Reading an antibody interface on NlpE

The surface this antibody covers on NlpE, a copper resistance protein from Gammaproteobacteria, is made mostly of loops, with a few strand residues alongside. It mixes hydrophobic side chains, charged groups and exposed backbone. The complexes described here are models, and every binding outcome is a prediction drawn from them, not a measurement.

Target sequence: MSGYRLATTLMMTLLISACATVEPEPAPKQYGTWSGTLPCADCAGIETRLTLFAQPRTYVLEEAYKGKPEPIEHSGTWSLLPPENAMDLGRIVLTNEKGTVDRQFRRLPEGGLKMLGKDGKDIRSELNYTLERKRISD

Starting antibody Fv: VH: EVQLVESGGGLVQPGGSLRLSCAASGFNFELASIHWVRQAPGKGLEWVASISWVFGDTYYADSVKGRFTISADTSKNTAYLQMNSLRAEDTAVYYCARSPIDGGKPKYYLDYWGQGTLVTVSS VL: DIQMTQSPSSLSASVGDRVTITCRASQSISSKLAWYQQKPGKAPKLLIYSASSLQSGVPSRFSGSRSGTDFTLTISSLQPEDFATYYCQQSYSYPWTFGQGTKVEIK

Backbone model:
């Protein structure tokens, strides 16, 4: 193992801390990324990207309103609710840092996520409320 | 240009009924929630009812529950307030207003308002 | 129900004055508060949403702030067109409620 590991161990002892040896925290593993353009009341669309992480289950949701200079970022935790019937692949629920449900999605067979209303009901619309799974380099 | 135009106000006797209309233009009606807010003469603003048609959500103030019904006809880009069993205290200018639904998330501020329609309930 | 207590109920001011209007929520409402301006015979107009975000087309002399359950609308230099009644409104929970209003009058 390289001198970096020896330096880390020496740094821990040289900081005169009585703490146990500490190894670096592993980076959170990506569970997946989805994107799509969602409907906008007063613009051409909202370029939306959702990234889900595992261990812990956290999310980053990025929204870029077409025609506006600054994207908006949301974050928090996510959970998977189990299927309610044989045709249901379950739901992903996003909960923001204040403990409020931010978004909900129905999982689709192709790997996409279809947005649901705040109470988990379907949105009655022919507009696109689906985020498509994006390929990630491993 | 976003526009909301109320109509259907008028003079009605106590116990009577009126139907208000809120004709919307300049935006996709499915991407908004529609709200009724009223203002009695010389008084402040009072929220009355809300509809988010795409979610199937309706809400009412306690003072109007069971008497008023909010609805929408998306083919006509129009919301309605059916007001039954009207009382003198329902006398007000009735405004319709919208809040946007962006990225599937309803916003809860009233960014565009109509000019209002007067309802007078008097004998 | 969440009560919104607005103060003062009226004030007199001159052009160029700094004006401050406060609104207190009876419980936490996060930042789910909006400010509206209404002139006589006209519909209300949105000024501030989410406690501090300026609505498009609203002059920058208007600003909003939050401290806990206390919310403030500030007009940094009052203009002749700002003489109106101002309302706060919470959207944290139904029923949505407005403050009683603050009438800003010419001194």
């Amino acid at each position: 193992m390289s001198g970096y590991r020896l330096a880390t161990t020496l740094m821990m002892t040289l900081l005169i801390s009585a703490c146990a040896t500490v190894e670096p925290e592993p980076a959170p593993k990506q569970y997946g990324t989805w994107s799509g353009t969602l409907p906008c009341a007063d613009c051409a669309g909202i370029e939306t990207r959702l990234t889900l992480f595992a261990q812990p289950r956290t999310y980053v949701l990025e929204e870029a309103y077409k025609g506006k200079p600054e994207p908006i970022e949301h974050s928090g935790t996510w959970s998977l609710l189990p299927p309610e019937n044989a045709m249901d692949l379950g739901r992903i629920v996003l909960t923001n840092e204040k403990g409020t449900v931010d978004r909900q999605f129905r999982r689709l067979p192709e790997g996409g996520l279809k947005m649901l209303g705040k109470d988990g009901k379907d949105i009655r619309s022919e507009l696109n409320y689906t985020l498509e799974r994006k390929r990630i380099s491993d | 240009e976003v526009q909301l135009v109320e109509s259907g106000g008028g003079l009605v006797q106590p116990g009577g009924s009126l139907r208000l209309s809120c004709a919307a233009s300049g935006f996709n009606f499915e991407l908004a929630s529609i709200h009724w807010v009223r203002q009695a003469p010389g008084k402040g603003l009072e929220w009355v009812a809300s509809i988010s048609w795409v979610f199937g959500d309706t809400y009412y103030a306690d003072s109007v529950k069971g008497r008023f019904t909010i609805s929408a006809d998306t083919s006509k880009n129009t919301a309605y307030l059916q007001m039954n069993s009207l009382r003198a205290e329902d006398t007000a200018v009735y405004y319709c207003a919208r809040s946007p639904i962006d990225g599937g998330k309803p916003k809860y501020y009233l960014d565009y308002w109509g000019q209002g329609t007067l309802v007078t309930v008097s004998s | 129900d969440i009560q919104m207590t607005q103060s003062p109920s009226s004030l007199s001011a001159s052009v160029g004055d700094r004006v401050t209007i406060t609104c207190r929520a009876s419980q936490s409402i996060s930042s789910k508060l909006a400010w509206y301006q209404q002139k006589p015979g006209k519909a209300p107009k949105l000024l501030i949403y989410s406690a501090s975000s300026l609505q498009s087309g609203v002059p920058s002399r208007f600003s909003g702030s939050r401290s806990g359950t206390d919310f403030t609308l500030t007009i940094s230099s009052l203009q002749p067109e700002d003489f109106a009644t101002y309302y706060c409104q919470q959207s944290y929970s139904y029923p949505w409620t407005f403050g009683q209003g603050t009438k800003v009058e010419i001194k």

H: and L: mark the antibody's heavy and light chains, and residues without a prefix belong to the target. Numbering runs sequentially along each chain.

Q: What do H:E30L and H:S33A in CDR-H1 do together with H:W53Y in CDR-H2?

A: The candidate is predicted to bind better than the start, and all three mutations are kept. H:Leu30 gives up the glutamate's hydrogen bond to Ser125 and only brushes that loop, while position 33 makes no steady contact either way. H:Tyr53 preserves the tryptophan's packing and backbone hydrogen bond with Arg124, and H:Val54 now packs there too. A smaller ring may let the loop settle closer, but no mutation is isolated.

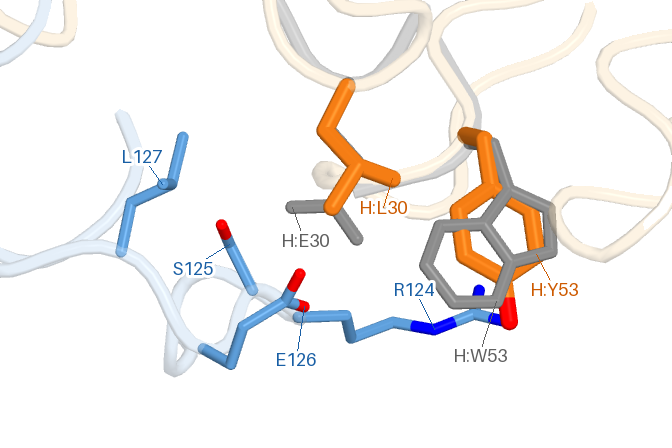
H:E30L and H:W53Y near Arg124, Ser125 and Leu127, with old side chains gray, new ones orange and target residues blue. Throughout, dashed lines are the polar contacts of just the one model drawn; the text counts only contacts that most of the models share.

Q: How does the design take H:L31S, H:V54P and H:P100A, one in each heavy-chain CDR?

A: Predicted affinity falls sharply against the best design so far, and no reliable pose emerges. H:Leu31 had packed against Pro39, Cys40, Ala41 and Leu127, a patch serine is too small and polar to cover. H:Val54 had paired backbones with Arg124, which proline, lacking an amide hydrogen, could disrupt. H:Pro100 only grazed the target.

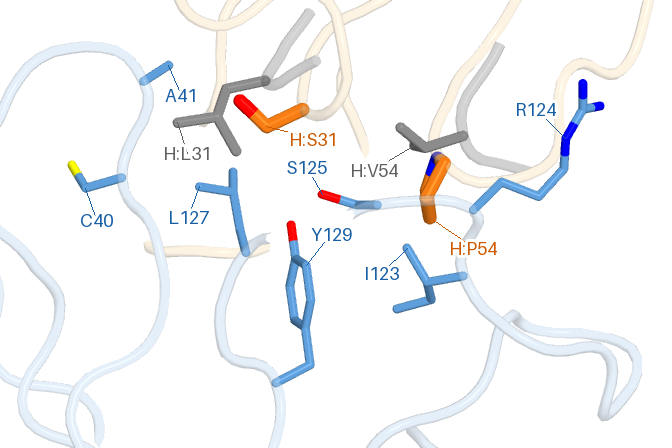
H:V54P and H:L31S overlaid on the earlier pose, near Ala41, Arg124 and Leu127.

Q: What about H:G104V alone, in CDR-H3?

A: It is expected to hurt. Valine packs on Met115 and Tyr129, which glycine hardly reached, and other contacts appear nearby. However, H:Lys105 loses its salt bridge to the target's Asp102 and its packing on Arg103. The branched side chain probably reshapes the loop at a net cost.

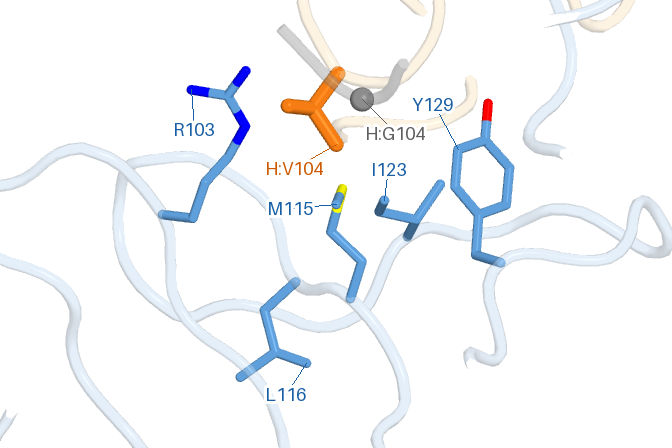
H:G104V with Arg103, Met115 and Tyr129.

Q: And H:Y53W with H:F55L, both in CDR-H2?

A: This candidate comes out far behind in the prediction, with no dependable pose. Tryptophan already fitted against Arg124 in the starting design, so suspicion leans toward position 55. Leucine may be a poor substitute for the flat ring that lay on Gly117 and Ile123.

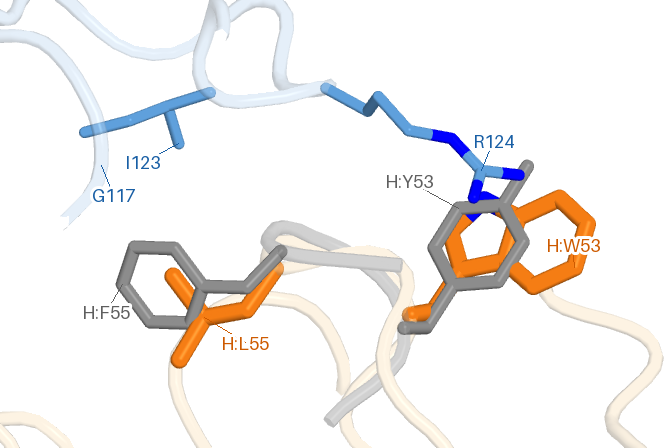
H:F55L and H:Y53W overlaid on the earlier pose, beside Gly117, Ile123 and Arg124.

Q: What follows from H:K107R in CDR-H3 and L:S30Q in CDR-L1?

A: Predicted affinity rises, and the pair joins the best design so far. H:Arg107 hydrogen bonds to Tyr65, which the lysine only skimmed, and L:Gln30 just reaches Lys98, where serine had no steady contact. Longer polar side chains may bridge these gaps, though their shares cannot be separated.

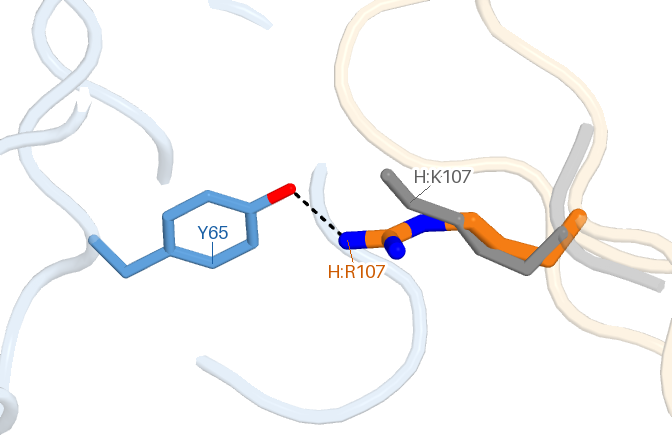
H:K107R beside Tyr65.

Q: Suppose CDR-H2 receives H:G56P, H:D57Q and H:Y59E?

A: The set is computed to be strongly unfavorable, leaving the pose uncertain. Glutamine would relieve the like-charge pairing of H:Asp57 with Asp119. But H:Tyr59, which hydrogen bonded to Lys118, is replaced, and proline may distort the turn that H:Gly56 makes near Arg124.

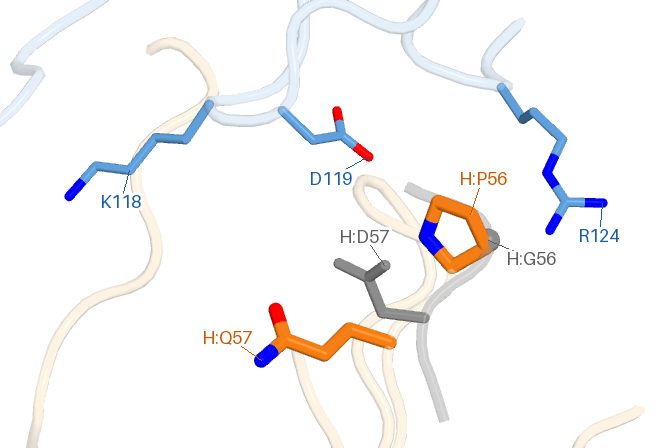
H:D57Q and H:G56P near Lys118, Asp119 and Arg124.

Q: Where does H:Y53S lead when paired with H:R98L in CDR-H3?

A: It is predicted to bind far worse, without a convincing pose. Leucine cannot make the salt bridge from H:Arg98 to Asp42, and serine removes the ring beside Arg124. Either loss could matter.

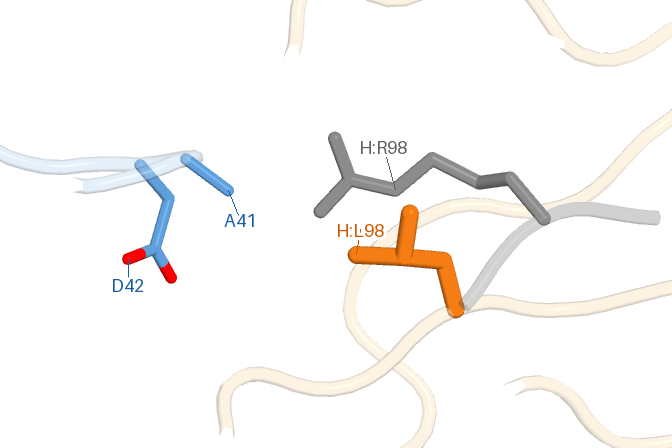
H:R98L near Ala41 and Asp42.

Q: What is the effect of H:V54F by itself?

A: Predicted affinity drops steeply, and the model finds no trustworthy pose. Valine packed on Ile123 and Arg124 while holding a backbone hydrogen bond to the latter. A phenyl ring is probably too bulky for so close an approach.

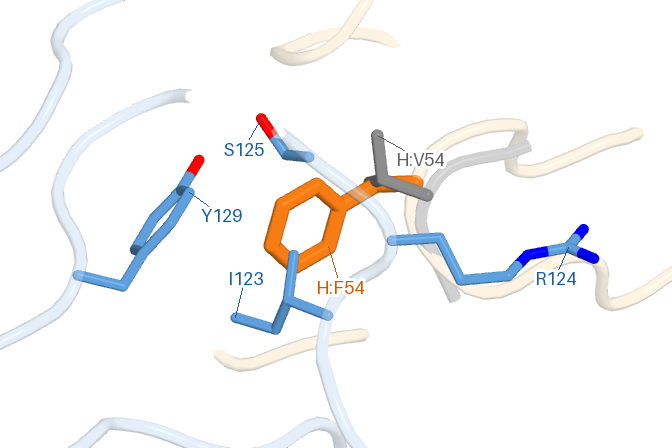
H:V54F overlaid on the earlier pose, among Ile123, Arg124, Ser125 and Tyr129.

Q: How do H:L31F, H:Y53E and, in CDR-H3, H:G103L fare?

A: They are expected to hurt badly, and the pose becomes unreliable. H:Leu31 fitted against Pro39, Ala41 and Leu127, H:Tyr53 bonded to Arg124, and H:Gly103 paired backbones with Pro39. Added bulk at 31 or 103 may crowd the site, and any attraction between glutamate and Arg124 fails to compensate.

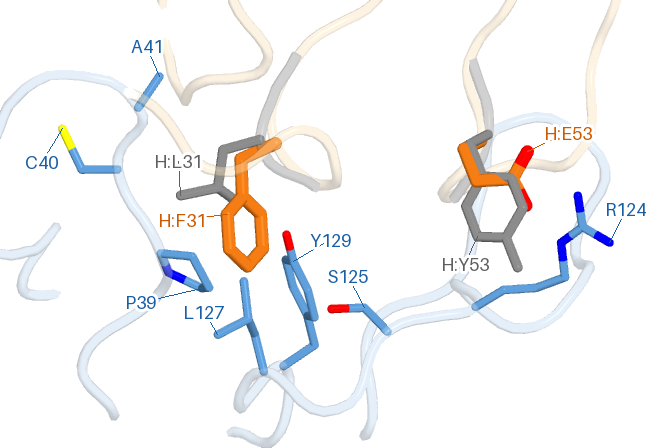
H:L31F and H:Y53E overlaid on the earlier pose, near Pro39, Arg124 and Leu127.

Q: What of H:N28S, H:D57E and H:I101L, spread across the heavy-chain CDRs?

A: The candidate comes out behind in the prediction. H:Glu57 forms a salt bridge with Lys121 but stays near the like-charged Asp119. H:Ser28 loses a faint touch on Leu127, H:Leu101 contacts the target as lightly as isoleucine did, and H:Leu30 gains packing. These contacts do not explain the decline.

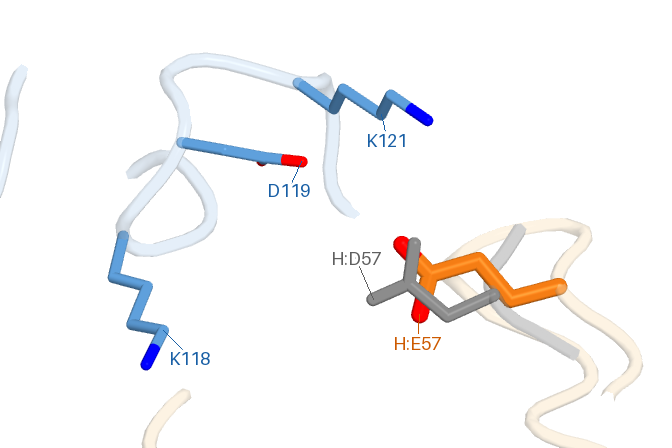
H:D57E with Lys118, Asp119 and Lys121.

Q: What does H:Y108E do in CDR-H3?

A: It is computed to be favorable and is carried forward. Neither residue contacts the target steadily, although L:Gln30 now packs on Lys98. The effect may be indirect, through loop shape or charge.

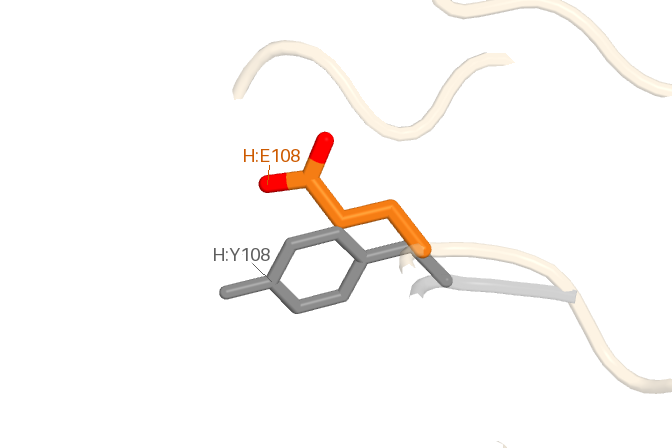
H:Y108E, with no target residue close enough to draw.

Q: What happens with the neighboring mutations H:D102N and H:G103K?

A: Binding is predicted to be much worse, with no settled pose. H:Asp102 had hydrogen bonded to the backbone of Ala41 and packed on Tyr65. Asparagine is a weaker acceptor, and lysine may obstruct the backbone pairing between H:Gly103 and Pro39.

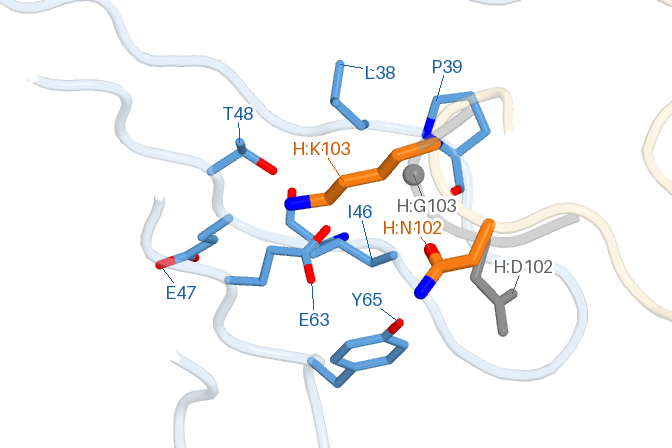
H:G103K and H:D102N overlaid on the earlier pose, near Pro39, Ile46 and Tyr65.

Q: And H:V54I on its own?

A: Predicted affinity is essentially unchanged, so valine stays. Isoleucine keeps the backbone bond and extends the packing to Ser125, while H:Tyr53 packs on Arg124. The site seems to accept one extra carbon without rewarding it.

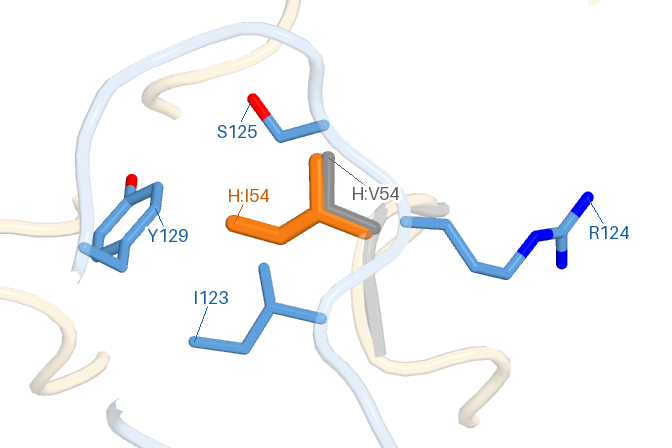
H:V54I with Ile123, Arg124 and Ser125.

Q: How does CDR-H3 respond to H:D102M, H:K105Q and H:R107F?

A: The combination is computed to be highly unfavorable, and no credible pose remains. It removes the side chains that bonded to Ala41, the target's Asp102 and Tyr65, respectively. Hydrophobic or neutral replacements apparently cannot stand in for this polar network.

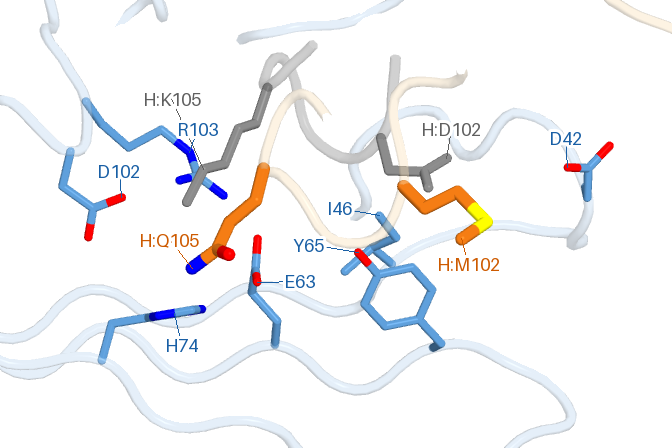
H:K105Q and H:D102M overlaid on the earlier pose, near the target's Tyr65, Asp102 and Arg103.

Q: What comes of H:N28D, H:R98D and H:G104F?

A: The prediction puts this candidate far behind, with its pose in doubt. Aspartate at 98 would turn the salt bridge with Asp42 into repulsion, and phenylalanine adds bulk where even valine was unfavorable. H:Asn28 had only grazed Leu127.

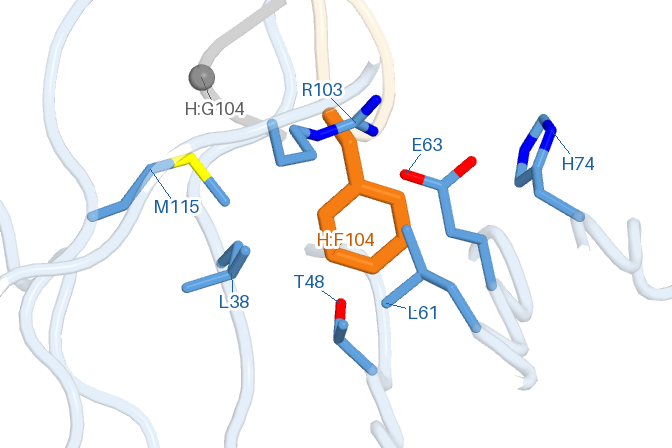
H:G104F overlaid on the earlier pose, near Leu38, Arg103 and Met115.

Q: What if H:L30E accompanies H:V54I?

A: The pair comes out about level in the prediction and is not adopted. H:Glu30 regains the hydrogen bond to Ser125 and packs on Leu127, while H:Ile54 keeps valine's contacts. Since H:V54I alone was neutral, position 30 appears to tolerate either residue.

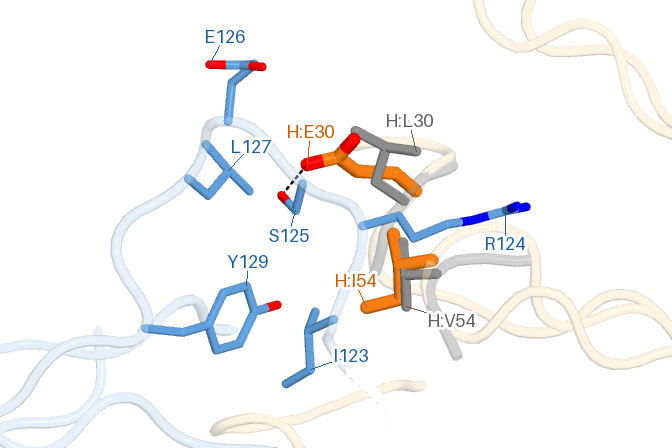
H:V54I and H:L30E with Arg124, Ser125 and Leu127.

Q: And if H:V54I comes with H:R107K?

A: This is expected neither to help nor to hurt, so the best design so far stands. Lysine loses the hydrogen bond to Tyr65, while H:Ile54 reaches Ser125 and H:Asp102 gains packing on Ile46. That bond therefore looks dispensable here, or is offset by the new packing.

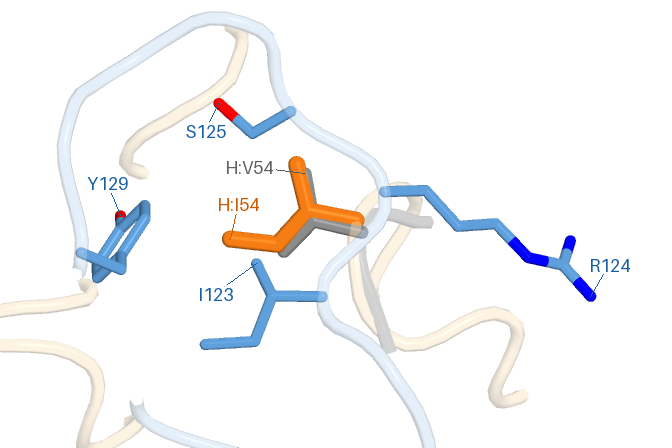
H:V54I beside Ile123, Arg124, Ser125 and Tyr129.

The best design overall carries H:E30L, H:S33A, H:W53Y, H:K107R, H:Y108E and L:S30Q. It is predicted to bind far better than the start, with a confidently modeled interface.

Final antibody Fv: VH: EVQLVESGGGLVQPGGSLRLSCAASGFNFLLAAIHWVRQAPGKGLEWVASISYVFGDTYYADSVKGRFTISADTSKNTAYLQMNSLRAEDTAVYYCARSPIDGGKPREYLDYWGQGTLVTVSS VL: DIQMTQSPSSLSASVGDRVTITCRASQSIQSKLAWYQQKPGKAPKLLIYSASSLQSGVPSRFSGSRSGTDFTLTISSLQPEDFATYYCQQSYSYPWTFGQGTKVEIK

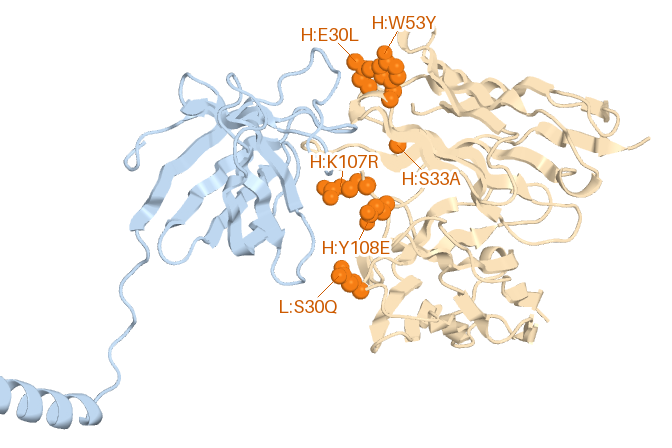
The final complex, with the target pale blue, the antibody pale orange and the mutated side chains as orange spheres.

So what does NlpE want from a binder? Along the loop from Pro39 to Asp42, the predictions favor a leucine at H:31, an arginine at H:98 facing Asp42, an aspartate at H:102 bonding to Ala41, and glycines at H:103 and H:104. Beside these, they favor H:Lys105 against the target's Asp102 and a long basic side chain at H:107 near Tyr65. Around Ile123 and Arg124, they favor an aromatic ring at H:53, valine or isoleucine at H:54, and phenylalanine at H:55. Several of these preferences rest on grouped mutations and remain tentative.

Glutamate at H:108 is favored without direct contact, and H:30 is permissive. The predictions argue most directly against a ring at H:54 and a branched side chain at H:104, and more tentatively against prolines in CDR-H2 or breaking the salt bridges of CDR-H3.